# Mutating a minibinder against a tetratricopeptide repeat protein

Let us begin with a phenylalanine, an aromatic ring offered by one helix of our target, a tetratricopeptide repeat protein from Bacillaceae. Our 71-residue helical minibinder started out gathered around that ring.

Here is the target: MDYLPKEEHKKYRFAINNNLGNCFEFQGKYLEAVNYYIEATKYLTYQDPNNAILNLIRCYYTLGDFSNAKKWIQKARSNDSGMIPEKFDIQYKVFETIMADNLTVECMIDIQKLSIDYFLSMNDWMLTAYYSKLFASLYESNNLYKQANSMYKLALQIRNENIQGKNEE

And here is the starting binder: SDDDDAALEAEFDRAVRELEESDDPDEAIRRQQDRYSGPNASMYEDSPKAKRLVLSFLLRIVVVLIRKLLR

The predicted pose of the binder on its target:
């Protein structure tokens, strides 16, 4: 009794808290989102450790709390699995790179190309759109307006094609 | 556009119904998490109507999940 209902409860509790976190993040309420995402981590399954951790990294980065964002990256890389899927490893590399104290323009462009090219090659339109906006903002804050405009255009093209239903599978 | 929003709303209605009616809730939860979780909602944040539809959908999923947890 206790084992099976407890495991089923974990999946529901994870999904509930994760969806609430998504709601707050989508509204730009990142502190509230973090609280729900942390609660969700108490109910992790083997399927979703990286998604749950990236939710926190994303929110902490947006809040400018690089200390906590780096802590969660370290936690993801020190997990017993040792086998982080490429989709998630690339995302960790993006945040590690863009939070580095000695970030150069060359490093910025290199990590942007690596990540966006990967997500495009996998037809991952959602991650492409998100990281395009992330890099556009990063480029803009570094006065790299040509690169920022290129990323804003990509994000807009993906939104228009996918909201209009042209690329639905 | 109004046609795109209607298609999105119909997709969300179908996903909620699938979760409600599923005999295998683990698979239905996994499918919902894979498709609508994390940064995947970011594609809709620049359209006020799509934004409302996504928020409503996420909350409807929460309600269904709470009902299943309490049973």
């Amino acid at each position: 009794m206790d084992y099976l209902p407890k495991e089923e409860h974990k999946k529901y509790r994870f999904a509930i808290n994760n969806n609430l976190g998504n709601c707050f993040e989508f509204q730009g309420k990142y502190l509230e989102a973090v609280n729900y995402y942390i609660e969700a981590t108490k109910y992790l399954t083997y399927q979703d450790p990286n998604n749950a951790i990236l939710n926190l990294i994303r929110c902490y980065y947006t809040l400018g709390d690089f200390s906590n964002a780096k802590k969660w990256i370290q936690k993801a890389r020190s997990n017993d699995s040792g086998m982080i899927p490429e989709k998630f490893d690339i995302q960790y590399k993006v945040f590690e790179t863009i939070m580095a104290d000695n970030l150069t323009v060359e490093c910025m462009i290199d990590i942007q190309k690596l990540s966006i090219d990967y997500f495009l090659s996998m037809n991952d339109w959602m991650l492409t759109a998100y990281y395009s906006k992330l890099f556009a903002s990063l480029y803009e804050s570094n006065n790299l307006y040509k690169q920022a405009n290129s990323m804003y255009k990509l994000a807009l093209q993906i939104r228009n094609e996918n909201i209009q239903g042209k690329n639905e599978e | 556009s109004d046609d795109d929003d209607a298609a999105l709303e119909a997709e969300f209605d179908r996903a909620v119904r699938e979760l409600e009616e599923s005999d295998d809730p683990d698979e239905a939860i996994r499918r919902q998490q894979d498709r609508y979780s994390g940064p995947n909602a970011s594609m809709y944040e620049d359209s006020p109507k799509a934004k409302r539809l996504v928020l409503s959908f996420l909350l409807r999923i929460v309600v269904v999940l709470i009902r299943k947890l309490l049973r």

The ring was the target's Phe26. The binder's fourth helix ran from there along the target's Cys23, Leu20, Ile16 and Tyr12, while its third helix reached toward the target's Met126 and Tyr130. Every structure and every effect on binding here was computed, and none was measured. Each step mutated the running best and was compared with it.

## p.Val54Ile + p.Leu58Ile + p.Leu65Lys

The predicted effect of this first step was strongly negative. These fourth-helix positions had covered the target's Phe26, Cys23, Tyr12 and Ile16, and afterward the binder could not be placed reliably. A charged lysine on a greasy surface was a plausible culprit, but the mutations were not separated.

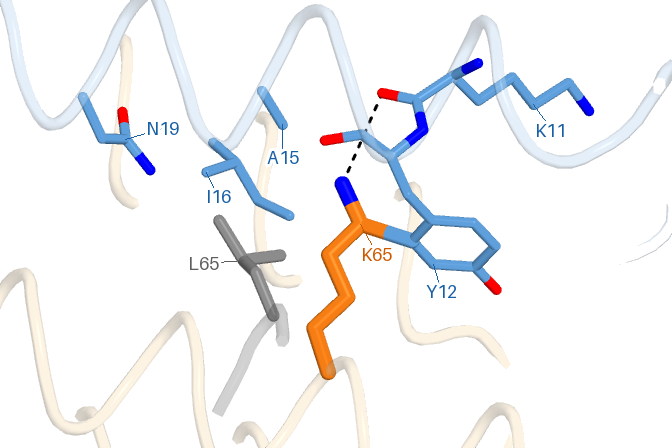
The p.Leu65Lys site near the target's Tyr12, Ala15 and Ile16, with the old side chain gray, the new one orange and target residues blue. These views use one predicted model apiece and draw its polar contacts as dashes; the text follows the consensus of the predictions, so the two can differ.

## p.Ile29Gln + p.Gln33Asn + p.Glu45Gln

Together these had a neutral predicted effect. Binder position 29 traded the target's Tyr12 for Ala15 and a hydrogen bond to Asn19. Meanwhile, the shorter Asn33 lost its hydrogen bond to the target's Asn18, and Gln45 exchanged a salt bridge with the target's Lys133 for a bond to the Phe26 backbone. Gains and losses may have cancelled, and nothing was kept.

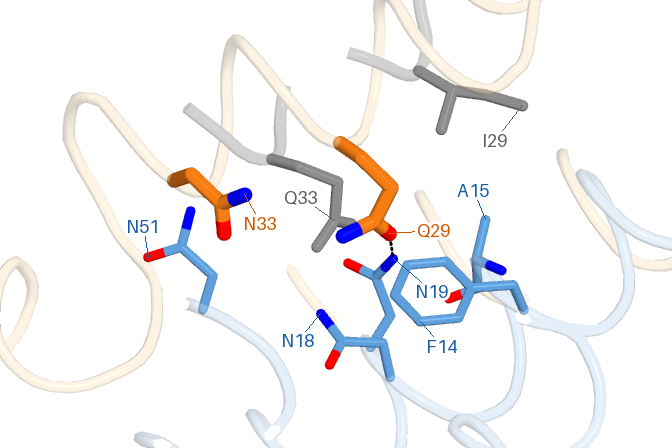
The p.Ile29Gln + p.Gln33Asn sites by the target's Ala15, Asn18 and Asn19, with the old binder overlaid on the new pose.

## p.Asp4Gln + p.Gln33His + p.Glu45Lys

For this trio, the predicted effect was negative. Binder position 4 left the target's Ile163, and His33 hydrogen-bonded to the target's Asn51 instead of Asn18. Lys45 lost the bridge to the target's Lys133 and may have repelled it, though any of these changes could have contributed.

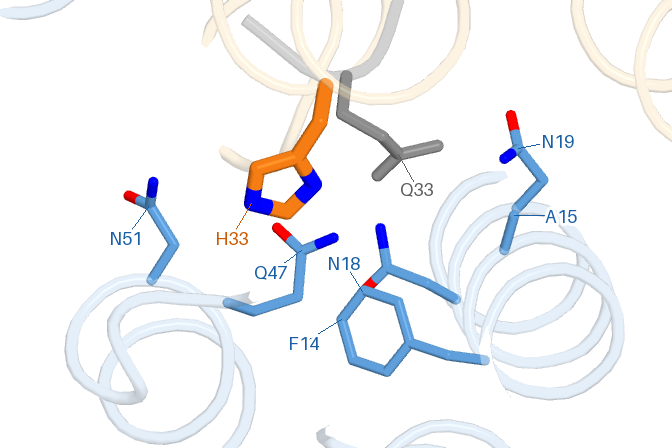
The p.Gln33His site among the target's Phe14, Asn18 and Asn51.

## p.Ser37Gly

Here the predicted effect was positive, giving us a new running best. The binder's loop serine had hydrogen-bonded to the target's Asn18, and glycine made that bond through its backbone. Perhaps its flexibility let the loop settle more comfortably.

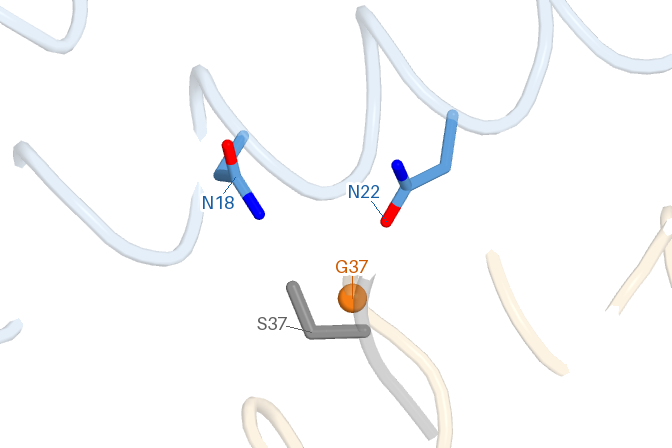
The p.Ser37Gly site beside the target's Asn18 and Asn22.

## p.Lys51Gln

This came out neutral in the prediction and was not kept. Glutamine lay against the target's Phe26 as lysine had, suggesting that the contact did not need a positive charge.

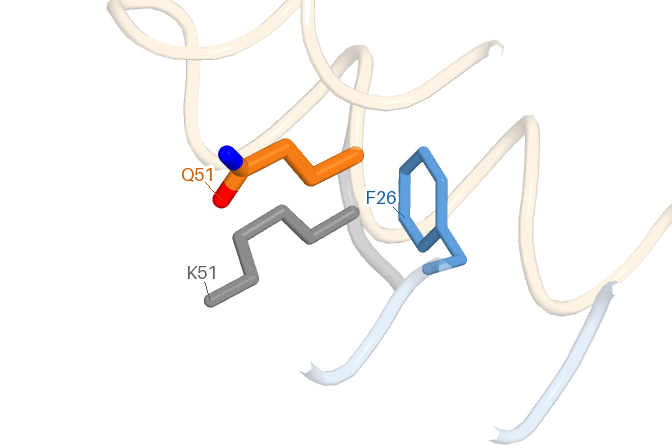
The p.Lys51Gln site next to the target's Phe26.

## p.Met43Asn

Predicted binding was essentially unchanged, and methionine stayed. It had rested on the target's Met126 and Asn162, whereas the small, polar asparagine only grazed Ala129 and Arg159. Apparently methionine had contributed little from the third helix.

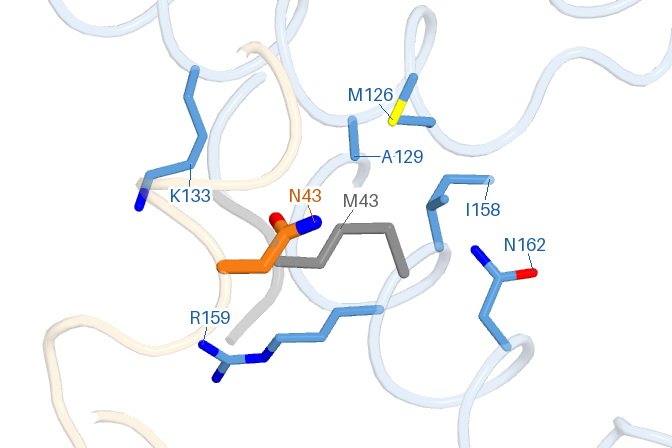
The p.Met43Asn site near the target's Met126, Ala129, Arg159 and Asn162.

## p.Leu59Asp

A negative predicted effect followed this mutation. The binder's leucine had covered the target's Cys23, which aspartate hardly reached. Replacing a hydrophobic contact with a charge that prefers water probably explained the cost.

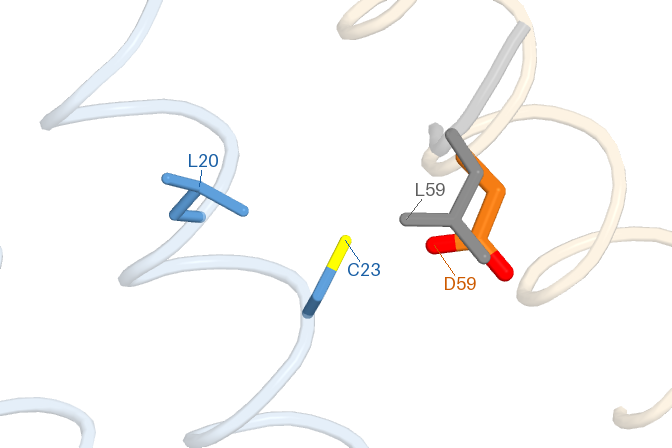
The p.Leu59Asp site by the target's Leu20 and Cys23.

## p.Gln32Phe + p.Tyr36Phe + p.Tyr44Phe

The combined predicted effect was strongly negative. Binder position 32 lost its hydrogen bond to the target's Asn19, position 36 lost a faint touch with Asn22, and position 44 kept the target's Phe26 but released Ile163. The binder's Gln33 also lost its bond to the target's Asn18. Stripping polar groups from near these asparagines may have been the trouble.

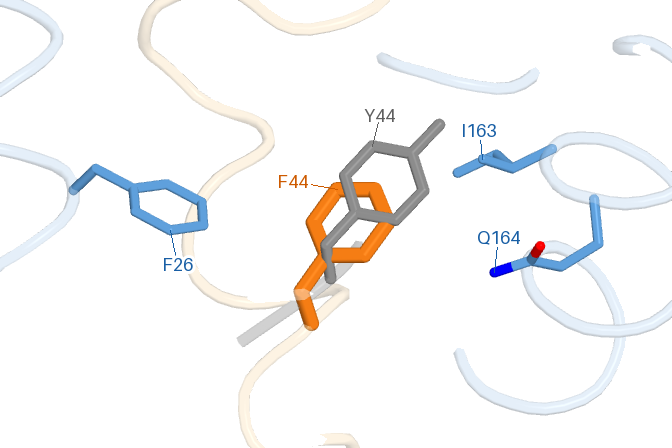
The p.Tyr44Phe site with the target's Phe26, Ile163 and Gln164.

## p.Leu65Ile

Even with an isomer, the predicted effect was negative. Isoleucine met the same target residues, Tyr12, Ala15 and Ile16, so the contacts did not explain it. Branching close to the backbone may have suited the helix or the surface less well.

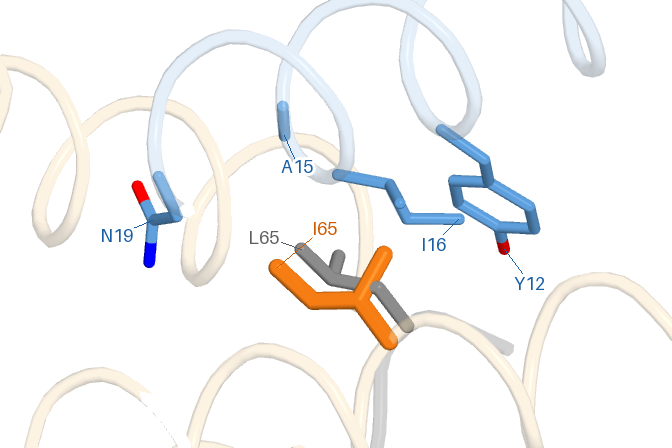
The p.Leu65Ile site against the target's Tyr12, Ala15 and Ile16.

## p.Ile66Ala

The predicted effect was negligible, and isoleucine was retained. Alanine nearly lost touch with the target's Ile16, but the binder's Leu65 also covered that residue, perhaps making the contact dispensable.

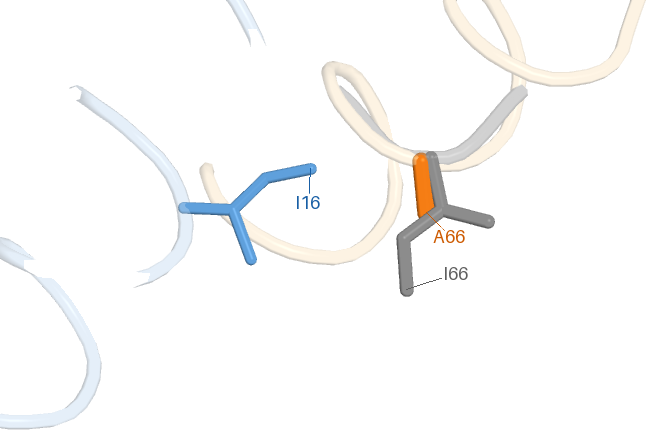
The p.Ile66Ala site beside the target's Ile16.

## p.Asp26Glu

This step was neutral in the model and was set aside. Either acid on the binder's second helix formed a salt bridge with the target's Lys11, so the extra length seemed unimportant.

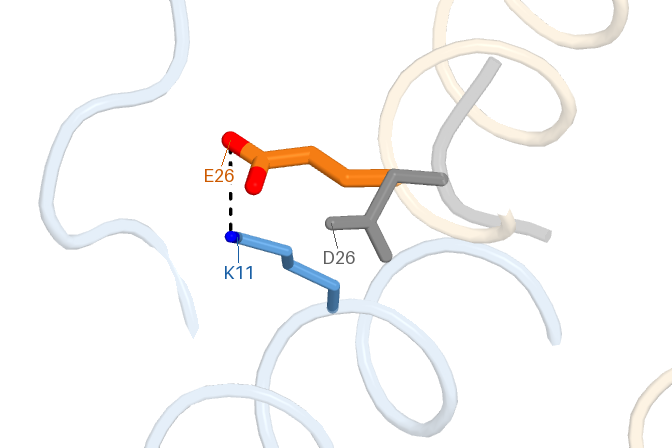
The p.Asp26Glu site facing the target's Lys11.

## p.Arg35Lys

The predicted effect was positive, and Lys35 joined Gly37 in the running best. This second-helix arginine had brushed the target's Met126 and Glu169, and lysine brushed only Met126. The binder's Glu45 gained contact with the target's Phe26, but the contacts offered no clear explanation.

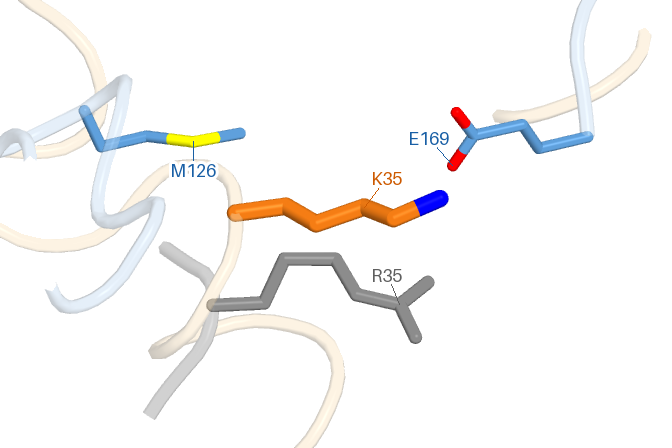
The p.Arg35Lys site with the target's Met126 and Glu169.

## p.Lys35Arg + p.Lys51Arg + p.Arg71Glu

Taken together, these had a negative predicted effect. Their own contacts hardly changed: Arg35 skimmed the target's Met126, Arg51 stayed on Phe26, and position 71 still had no lasting partner. The binder's Asp46, however, lost its salt bridge to the target's Lys133. Undoing the previous gain at position 35 probably played a part.

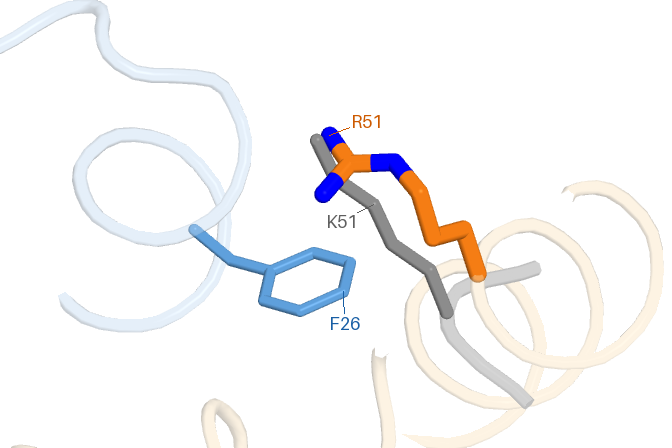
The p.Lys51Arg site alongside the target's Phe26.

## p.Asp46Phe + p.Ile61Tyr + p.Leu65Val

In the prediction, this combination had a negative effect. Binder position 46 swapped its bridge to the target's Lys133 for contact with Leu156 and Arg159, while Tyr61, like isoleucine, scarcely met the target's Asn19. The smaller Val65 lost the target's Ala15, consistent with a preference for leucine, though the blame could not be assigned.

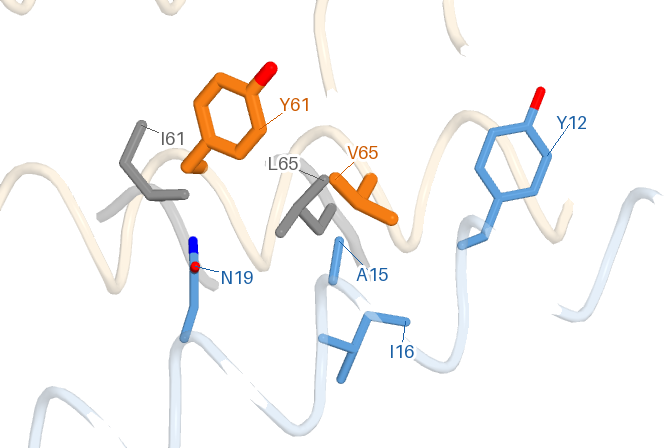
The p.Ile61Tyr + p.Leu65Val sites near the target's Tyr12, Ala15, Ile16 and Asn19.

## p.Met43Phe + p.Glu45Ala + p.Lys51Arg

These mutations produced a positive predicted effect, and all entered the running best. Methionine had touched the target's Met126, Arg159 and Asn162; phenylalanine nestled among Trp125, Met126, Ala129, Tyr130 and Arg159, with a backbone hydrogen bond to the last. Ala45 gave up the bridge to the target's Lys133 but stayed on Phe26, whose backbone now bonded to the binder's Arg51. The binder's Asp46 paired with the target's Arg159.

An aromatic ring filling that largely hydrophobic patch was an attractive explanation, but no mutation here was tested alone.

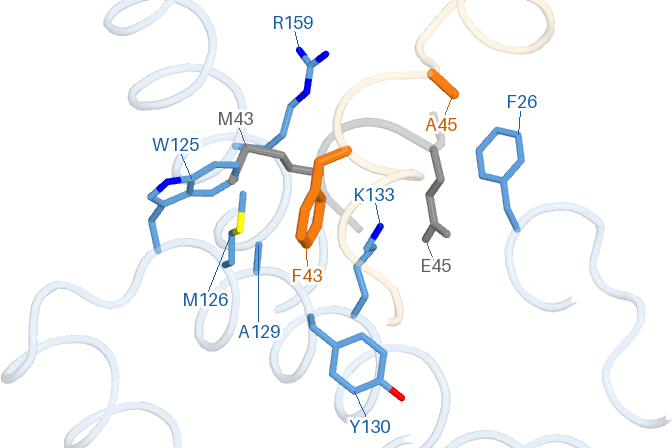
The p.Met43Phe + p.Glu45Ala sites with the target's Phe26, Trp125, Met126, Tyr130, Lys133 and Arg159.

## p.Gly38Tyr + p.Val62Leu + p.Leu69Phe

The predicted effect of this added bulk was negative. The binder's loop glycine had only skimmed the surface, whereas Tyr38 pressed against the target's Asn22, Glu25, Phe26 and Arg58. Position 62 shifted from the target's Asn19 to Ile16, and Phe69 kept leucine's partners. Elsewhere, the binder's Phe43 lost the target's Tyr130 and its Leu59 lost Cys23, hinting at crowding.

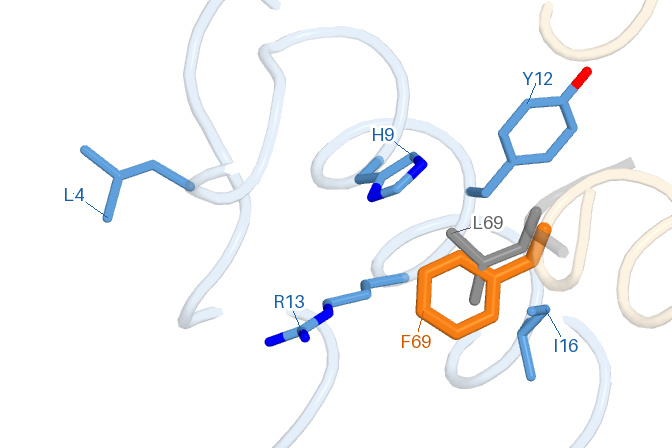
The p.Leu69Phe site among the target's His9, Tyr12, Arg13 and Ile16.

## p.Val62Ile

No appreciable effect was predicted, so valine remained. Both branched side chains sat against the target's Asn19 and Leu20, and the extra carbon found no new partner.

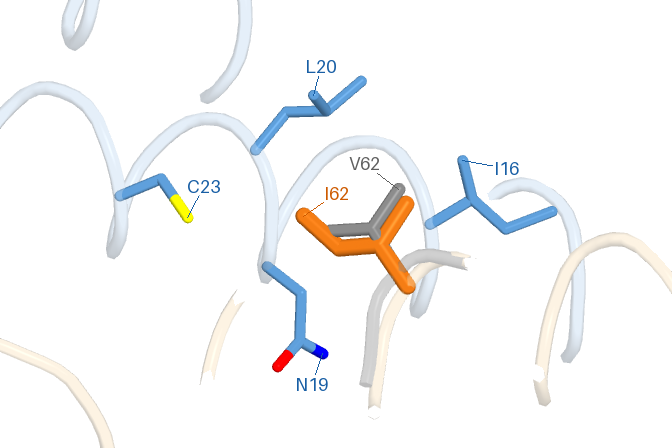
The p.Val62Ile site by the target's Asn19 and Leu20.

## p.Ile66Met

The prediction here was neutral, and the mutation was dropped. Methionine touched the target's Ile16 just as isoleucine had. Together with the alanine result, this suggested a tolerant binder position.

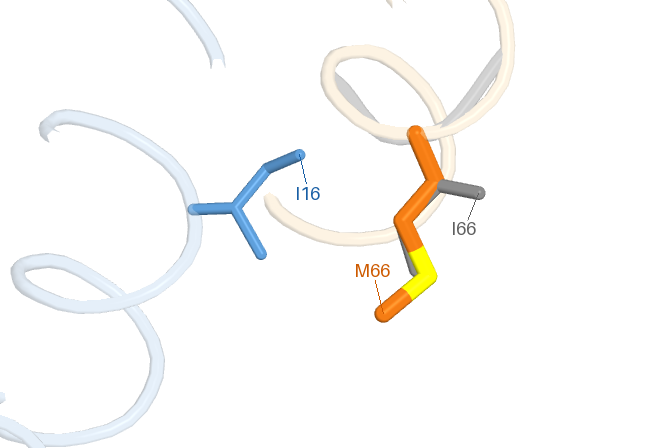
The p.Ile66Met site next to the target's Ile16.

## What the target asked of a binder

The overall best carried p.Arg35Lys + p.Ser37Gly + p.Met43Phe + p.Glu45Ala + p.Lys51Arg. Its predicted binding was far better than at the start, and its interface was modelled with confidence.

Here is its sequence: SDDDDAALEAEFDRAVRELEESDDPDEAIRRQQDKYGGPNASFYADSPKARRLVLSFLLRIVVVLIRKLLR

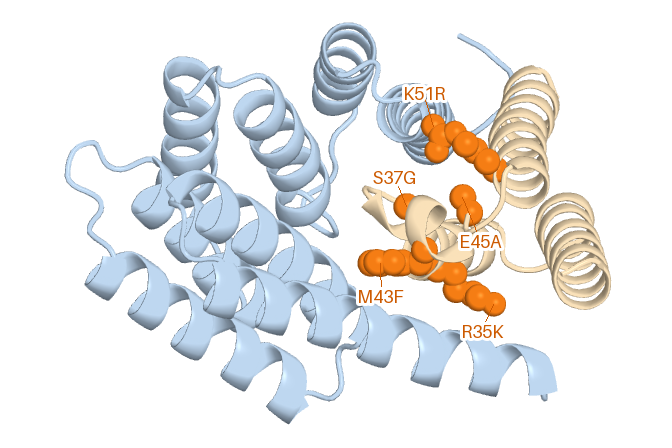
The final complex, with the target pale blue, the binder pale orange and side chains that differ from the start as orange spheres.

So what should you take away? The predictions favored a hydrophobic fourth helix, with binder Val54, Leu55 and Leu58 around the target's Phe26, Leu59 on its Cys23, and Val62, Leu65 and Leu69 along the stretch from its Leu20 to Tyr12. Leucine was preferred at 65, while 62 accepted isoleucine and 66 was forgiving.

Beside that strip, the favored design used Gln32 and Gln33 to hydrogen-bond with the target's asparagines, and acids at 26 and 46 to meet the target's Lys11 and Arg159. Binder Gly37 and Lys35 each helped individually. Phe43, in the patch around the target's Met126 and Tyr130, earned credit only jointly with Ala45 and Arg51.

The predictions argued against an acid at binder position 59 and isoleucine at 65. Less directly, since these came in combinations, they discouraged lysine or valine at 65, phenylalanines replacing the polar groups at 32, 36 and 44, and added bulk at 38, 62 and 69 together.